# A nanobody against a putative viral junction endodeoxyribonuclease

An aspartate on a helix is the most distinctive residue of this site on a putative crossover junction endodeoxyribonuclease from a prokaryotic dsDNA virus. The binder is a nanobody, and both chains are numbered sequentially, without an antibody numbering scheme. All structures and binding effects described here are computational judgments of a modelled interface, not measurements.

Target sequence: MSKVLRIDCPVVVLIPRKTKEPKKFRVNLNYTNNAHYLEYNKAKKLFKDMVEQILKDTGQDHIKFTKPVDVTAKLYKQSRRRSDKHNFIAANTKFLYDALTELGVLIDDNDDYVKMEVLHETEVDKDNPRVSYVFTERDEV

Starting nanobody sequence: EVQLVESGGGLVQAGESLRLSCAASGSTSIFFRAGWYRQPPGKQREGVAAIFYINFPVYAESVKGRFAISKANAKNTVYLQMNSLRPEDTAVYYCKVTFDGEEYWGQGTQVTVSS

In silico complex, binder last:
């Protein structure tokens, strides 16, 4: 039985603040490597909450992988400006894998459970920047 | 007190379009997410599409490319444009809005697509 999860993930989250405008937290390595520890943890929790809601809103909250998966990822950029796709995808993937593991969708995100990872050619989508993932459960071979 | 007013359902032929709307009243806060679930005849309610406060839309695979979700923050309203409708899209469509950590459901709007 081959299970497939298809999920689009945002590249930003907004961290609420009591007396100020919400702070934009960019989910990329340049930003996450320089973020304050407390903001980083809050951003991961907000991202996980969004992932949980996205799974429900797309009819995929019943999917639980019980075997290893292969993963593809495709970055949709906001502009044609040259960008390091690994900068965006690596951080986004870390947030997503942590979220899916905590939600019980993945057993774990180590080499035993996440096998092949493929990065597709990037595309521009000015109005909907995102990382688009396909998780495919492996059949026994 | 948040209240959701849904509109835009009806009976159409396969291949036609409908536009659903869901207006929230009774709160000035911006919603965390708003979207639609649907309950086909004899089936469980399933997610269709949603849009998050960061203007991030998501879609069930069965409706991608055919449905488009959008919002008008000034009116606290979310819209679902449903194009190329199929008989399997027949369902009661429920607006669901998440607001200050609470979920709110609309009354449901019947959409019927005849072949």
């Amino acid at each position: 039985m081959s299970k497939v999860l298809r999920i689009d993930c945002p590249v930003v989250v907004l961290i609420p603040r009591k007396t100020k405008e919400p702070k934009k937290f960019r989910v990329n390595l340049n930003y996450t490597n320089n973020a304050h520890y407390l903001e980083y943890n809050k951003a991961k929790k907000l991202f996980k909450d969004m992932v949980e809601q996205i799974l429900k809103d797309t009819g995929q909250d019943h999917i639980k992988f019980t075997k290893p998966v292969d993963v593809t990822a495709k970055l949709y950029k906001q502009s044609r400006r040259r960008s390091d796709k690994h900068n965006f995808i690596a951080a986004n993937t870390k947030f997503l894998y942590d979220a899916l593991t905590e939600l019980g969708v993945l057993i774990d995100d180590n080499d035993d459970y996440v096998k092949m990872e493929v990065l597709h050619e990037t595309e521009v989508d000015k109005d909907n920047p995102r990382v688009s993932y396909v998780f495919t459960e492996r059949d026994e071979v | 007190e948040v209240q959701l007013v849904e509109s835009g359902g009806g009976l159409v032929q396969a291949g036609e379009s409908l536009r659903l709307s869901c207006a929230a009243s009774g709160s000035t806060s911006i919603f965390f997410r708003a979207g639609w679930y649907r309950q086909p005849p004899g089936k469980q309610r399933e997610g269709v599409a949603a849009i998050f406060y960061i203007n991030f839309p998501v879609y069930a695979e069965s409706v991608k490319g055919r449905f488009a979700i959008s919002k008008a923050n000034a009116k606290n309203t979310v819209y679902l444009q449903m194009n190329s409708l199929r008989p399997e899209d027949t369902a009661v469509y429920y607006c669901k809005v998440t607001f200050d950590g609470e979920e709110y459901w609309g009354q449901g709007t019947q959409v019927t697509v005849s072949s």

The aspartate, target Asp57, initially forms a salt bridge with binder Arg33 and a hydrogen bond with binder Tyr37. The nanobody's CDR2 loop covers the same helix and the neighbouring strands and loops. Below, target residues are labelled as such, and all others belong to the binder. Each design is made from and compared with the working design, the best so far.

## The target helix and adjoining strands

In this binder, p.Arg33Pro with p.Phe56Lys is predicted to reduce binding sharply. The pair removes both the salt bridge to target Asp57 and a ring that rests on target Asp8, Cys9, Pro10 and Arg130. No reliable pose emerges, and either loss could be responsible.

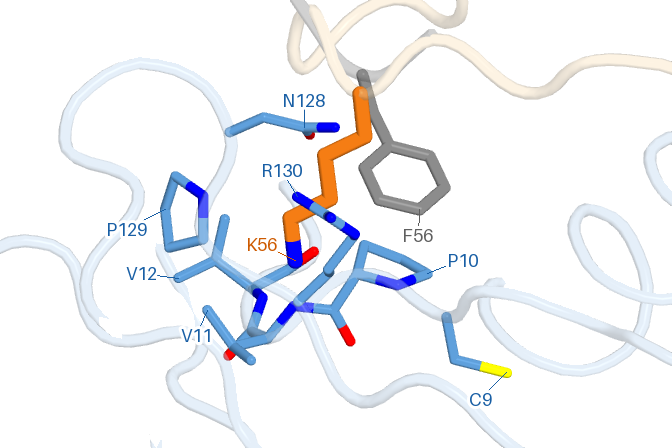
p.Phe56Lys overlaid on the earlier pose near target Pro10 and Arg130, with the old side chain gray, the new one orange and target residues blue. These views use one predicted model apiece and draw its polar contacts as dashes; the text follows the consensus of the predictions, so the two can differ.

The computed verdict on p.Phe32Tyr with p.Tyr53Asn is essentially unchanged binding. Position 32 in CDR1 goes from packing on target Met50 to grazing it. Asn53 only brushes target Leu14, giving up the tyrosine's packing and its hydrogen bond to that residue's backbone. Those contacts appear dispensable, but neither replacement is kept.

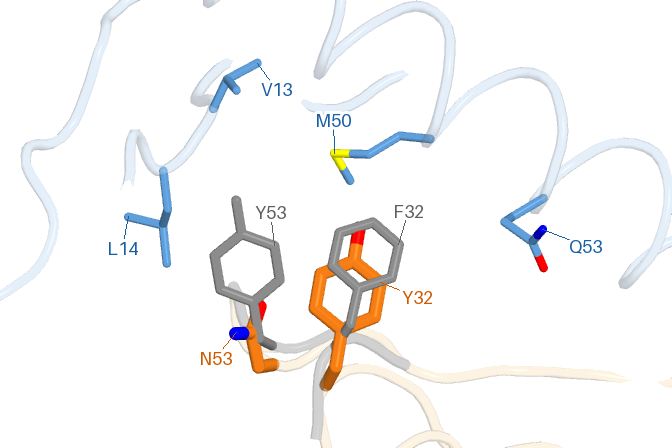
p.Phe32Tyr and p.Tyr53Asn beside target Leu14 and Met50.

For binding to the target, p.Phe52Gly with p.Glu103Gln is predicted to be very harmful. Phe52 lies across target Met50, Gln53 and Ile54, whereas Glu103 in CDR3 hardly reaches target Gln53. The variant cannot be placed with confidence, plausibly because glycine leaves this helical surface uncovered.

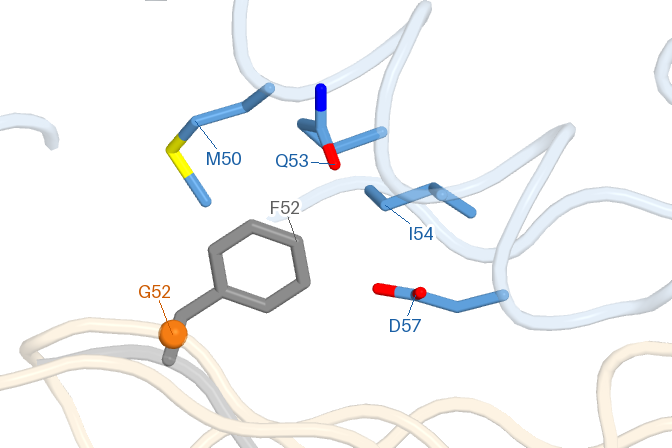
p.Phe52Gly overlaid on the earlier pose at target Met50, Gln53, Ile54 and Asp57.

In this binder, p.Tyr53Phe with p.Phe56Leu greatly reduces predicted binding. The first removes the hydroxyl beside target Leu14, and the second exchanges the flat ring on target Pro10 for a smaller, branched group. Without a dependable pose, their effects cannot be separated.

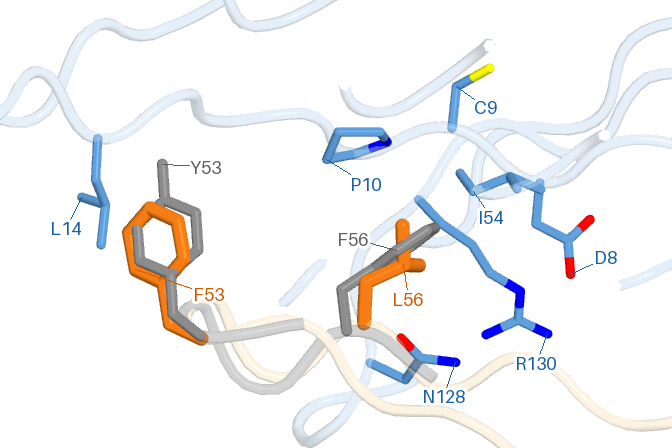
p.Tyr53Phe and p.Phe56Leu near target Asp8, Pro10, Leu14 and Arg130.

The verdict on p.Tyr53Asn with p.Phe56Leu is reduced binding in the model. Asn53 still packs against target Leu14, but Leu56 only skims target Asp8, Pro10, Ile54 and Asn128. Tyr37 and Ala50 also lose their contacts with target Asp57. Since Asn53 was tolerated earlier, the missing ring at 56 is the likelier cause.

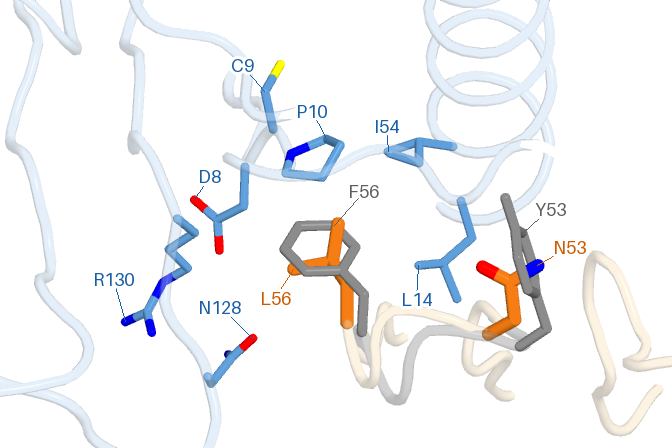
p.Tyr53Asn and p.Phe56Leu near target Pro10, Leu14, Ile54 and Asn128.

For predicted binding, p.Phe52Ser with p.Tyr53Thr is severely damaging. Small polar groups replace the adjacent rings on the target helix and target Leu14, and no convincing pose remains. As with glycine, the result suggests that position 52 needs bulk.

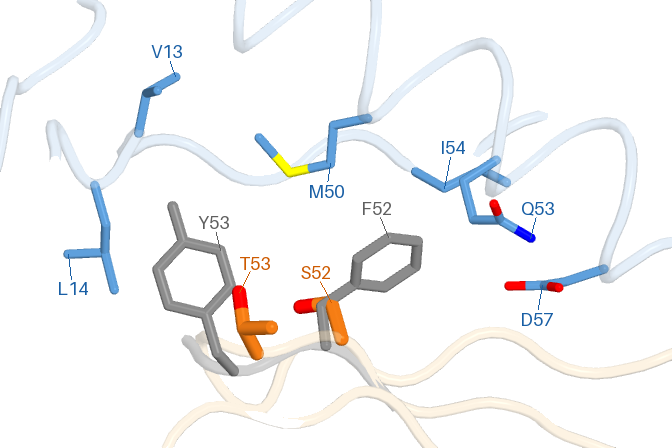
p.Phe52Ser and p.Tyr53Thr facing target Leu14, Met50, Gln53 and Ile54.

## The edges of CDR2

In this binder, p.Tyr53Ser with p.Pro57Ala is not expected to alter binding appreciably. Ser53 makes only slight contact with target Leu14, while position 57 trades packing on target Asn128 for a backbone hydrogen bond to it. A large side chain at 53 again seems unnecessary. The starting sequence remains the working design.

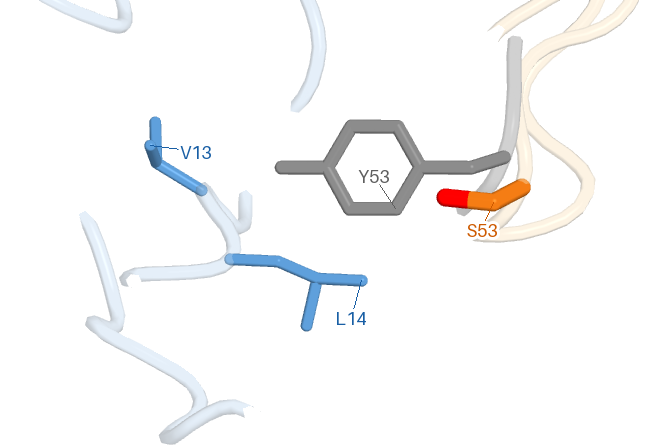
p.Tyr53Ser beside target Val13 and Leu14.

The predicted verdict on p.Tyr59Ile with p.Thr98Ala is much weaker binding. Tyr59 only grazes target Thr58, and Thr98 in CDR3 has no persistent target contact, yet the variant has no reliable pose. The contacts do not explain this, although the residues may support the nanobody's own structure.

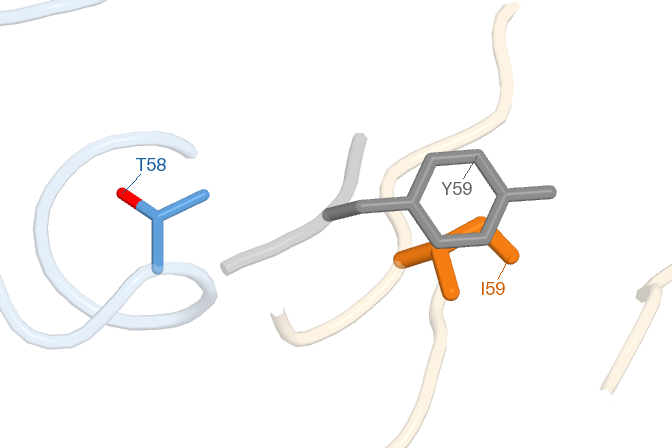
p.Tyr59Ile next to target Thr58.

## The surroundings of target Asp57

For binding to the target, p.Phe52Tyr with p.Phe99Ile is predicted to be beneficial. Tyr52 retains the packing on target Met50, Gln53 and Ile54, and adds hydrogen bonds to target Asp57 and the backbone of target Gln53 and Ile54. Position 99 in CDR3 has no lasting contact before or after. The hydroxyl is thus the probable source of the gain, though it is not tested alone. This becomes the working design.

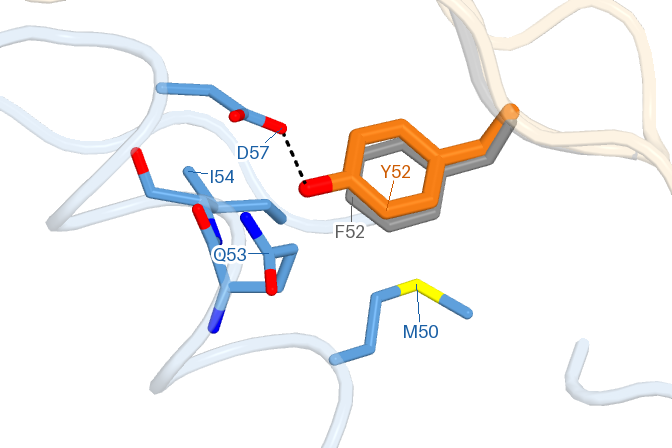
p.Phe52Tyr against target Met50, Gln53, Ile54 and Asp57.

In this binder, p.Arg33Lys with p.Ile54Ser is predicted to weaken binding greatly. Lysine keeps the charge but lacks the guanidinium group that pairs with target Asp57, and serine removes hydrophobic packing on target Leu14. No trustworthy pose is available to distinguish these losses.

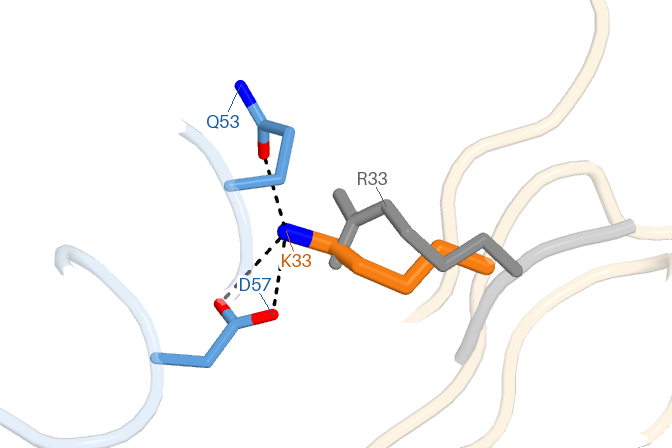
p.Arg33Lys near target Gln53 and Asp57.

The computed verdict on p.Arg33Tyr with p.Tyr53Trp is markedly reduced binding. Tyr33 packs on and hydrogen bonds to target Gln53 and Asp57, but cannot form the salt bridge. Trp53 stays on target Leu14 without the backbone hydrogen bond. Neutral hydrogen bonds may be a poor substitute for the charge pair, although the bulky tryptophan could also contribute.

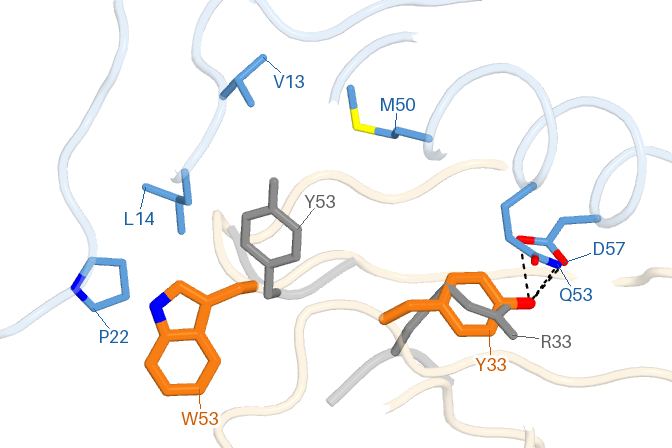
p.Arg33Tyr and p.Tyr53Trp near target Leu14, Gln53 and Asp57.

For binding to the target, p.Lys96Gln alone is very harmful in the prediction. Lys96, at the base of CDR3, only brushes target Gln53, and glutamine makes no steady contact. Elsewhere, Val48 loses its backbone hydrogen bond with target Asp57, Ala60 leaves target Thr58, and Glu61 leaves target Arg6. The lysine may help position the framework indirectly.

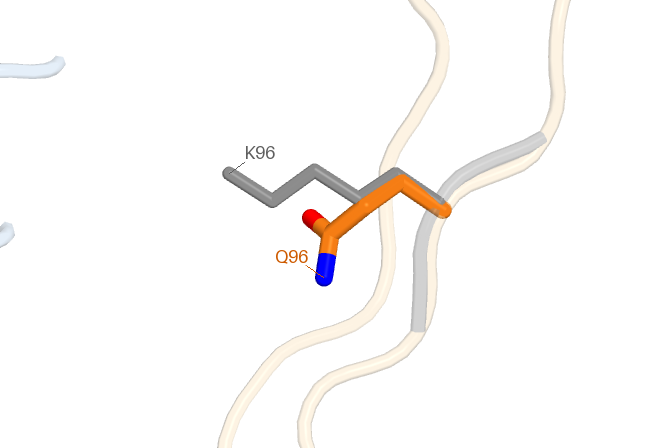
p.Lys96Gln, with the old binder overlaid on the new pose and no target residue close enough to draw.

## CDR1 and CDR2 near target Met50

In this binder, p.Ile30Arg with p.Tyr53Asn boosts predicted binding. Position 30 in CDR1 has no stable target contact as either residue, and Asn53 again gives up the tyrosine's hold on target Leu14. Binder Ile54 regains packing on target Met50, which may help, but the gain cannot be assigned to either replacement. Both enter the working design.

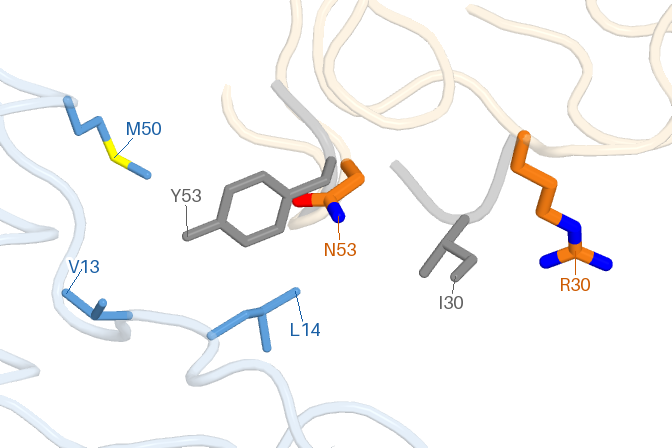
p.Ile30Arg and p.Tyr53Asn with target Val13, Leu14 and Met50.

The verdict on p.Phe32Tyr alone is improved binding in the model, and it is carried forward. Phe32 has no steady contact at this stage, and Tyr32 just reaches target Met50, too little to explain the gain clearly. Its earlier pairing with Asn53 was neutral, so the benefit may depend on the surrounding sequence.

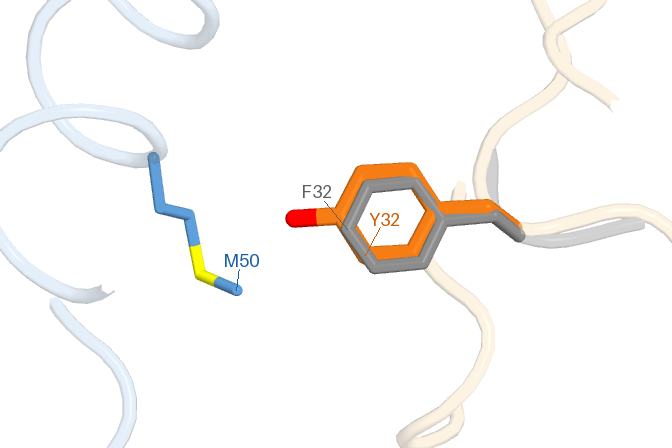
p.Phe32Tyr beside target Met50.

For binding to the target, p.Tyr52Phe with p.Pro57Thr is predicted to be harmful. Phe52 preserves the helix packing but loses the hydrogen bonds to target Asp57 and the backbone of target Ile54. Thr57 replaces packing on target Asn128 with hydrogen bonds, which apparently do not compensate. The working design is retained.

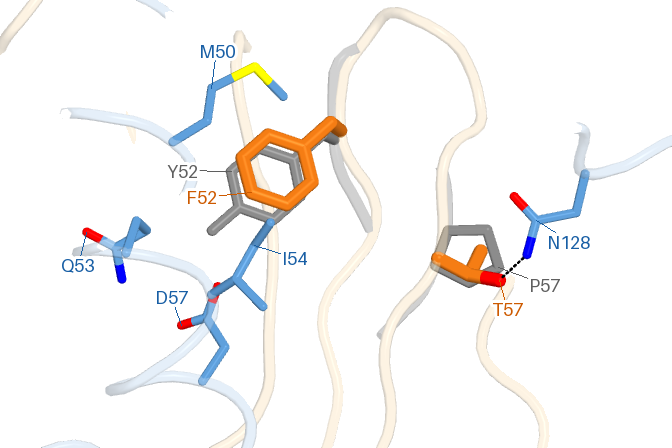
p.Tyr52Phe and p.Pro57Thr near target Ile54, Asp57 and Asn128.

In this binder, p.Tyr52Phe with p.Ile54Val is expected to reduce binding severely. The hydrogen bonds from position 52 disappear again, and the shorter Val54 leaves target Pro10 for target Val12 and Val13 while still touching target Leu14 and Met50. Tyr37 and Val48 also lose their hydrogen bonds to the helix, suggesting that the whole nanobody shifts. Neither replacement is kept.

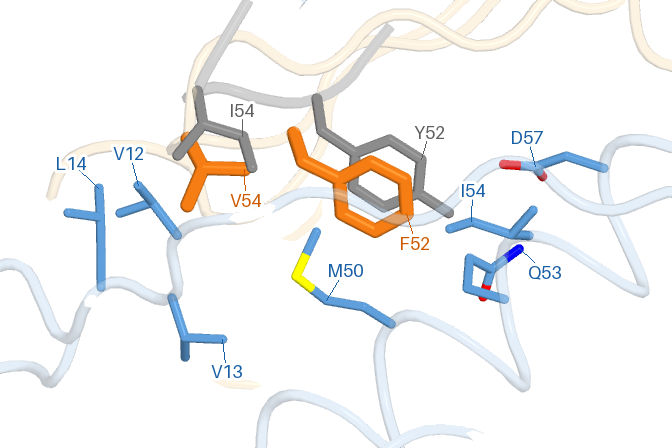
p.Tyr52Phe and p.Ile54Val near target Val12, Leu14, Met50 and Asp57.

## The interface as a whole

The best design carries p.Ile30Arg, p.Phe32Tyr, p.Phe52Tyr, p.Tyr53Asn and p.Phe99Ile. Its predicted binding is far better than that of the starting nanobody, and its interface is modelled with confidence.

Final nanobody sequence: EVQLVESGGGLVQAGESLRLSCAASGSTSRFYRAGWYRQPPGKQREGVAAIYNINFPVYAESVKGRFAISKANAKNTVYLQMNSLRPEDTAVYYCKVTIDGEEYWGQGTQVTVSS

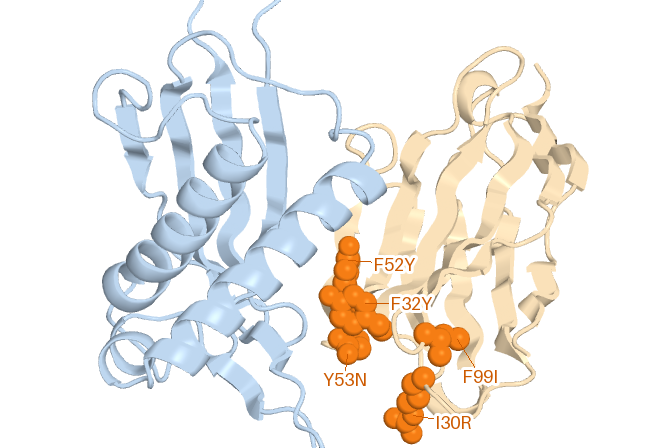
The final complex, with the target pale blue, the binder pale orange and side chains that differ from the start as orange spheres.

The predictions favor a binder that surrounds target Asp57 with a salt bridge from Arg33 and hydrogen bonds from Tyr37, Tyr52 and the Val48 backbone. Tyrosine appears to suit position 52 because it combines these polar contacts with a ring covering target Met50, Gln53 and Ile54. Alongside it, the models favor isoleucine at 54 against target Pro10, Leu14 and Met50, and phenylalanine at 56 across target Asp8, Cys9, Pro10 and Arg130. Position 53 accepts a small polar residue, and tyrosine helps at 32 in the improved background.

The predictions argue against replacing Arg33, shrinking the side chains at 52, 54 or 56, or removing the Tyr52 hydroxyl, although all of that evidence comes from paired replacements. They also favor keeping Lys96, and less certainly Tyr59 and Thr98, despite their having little or no direct contact with the target.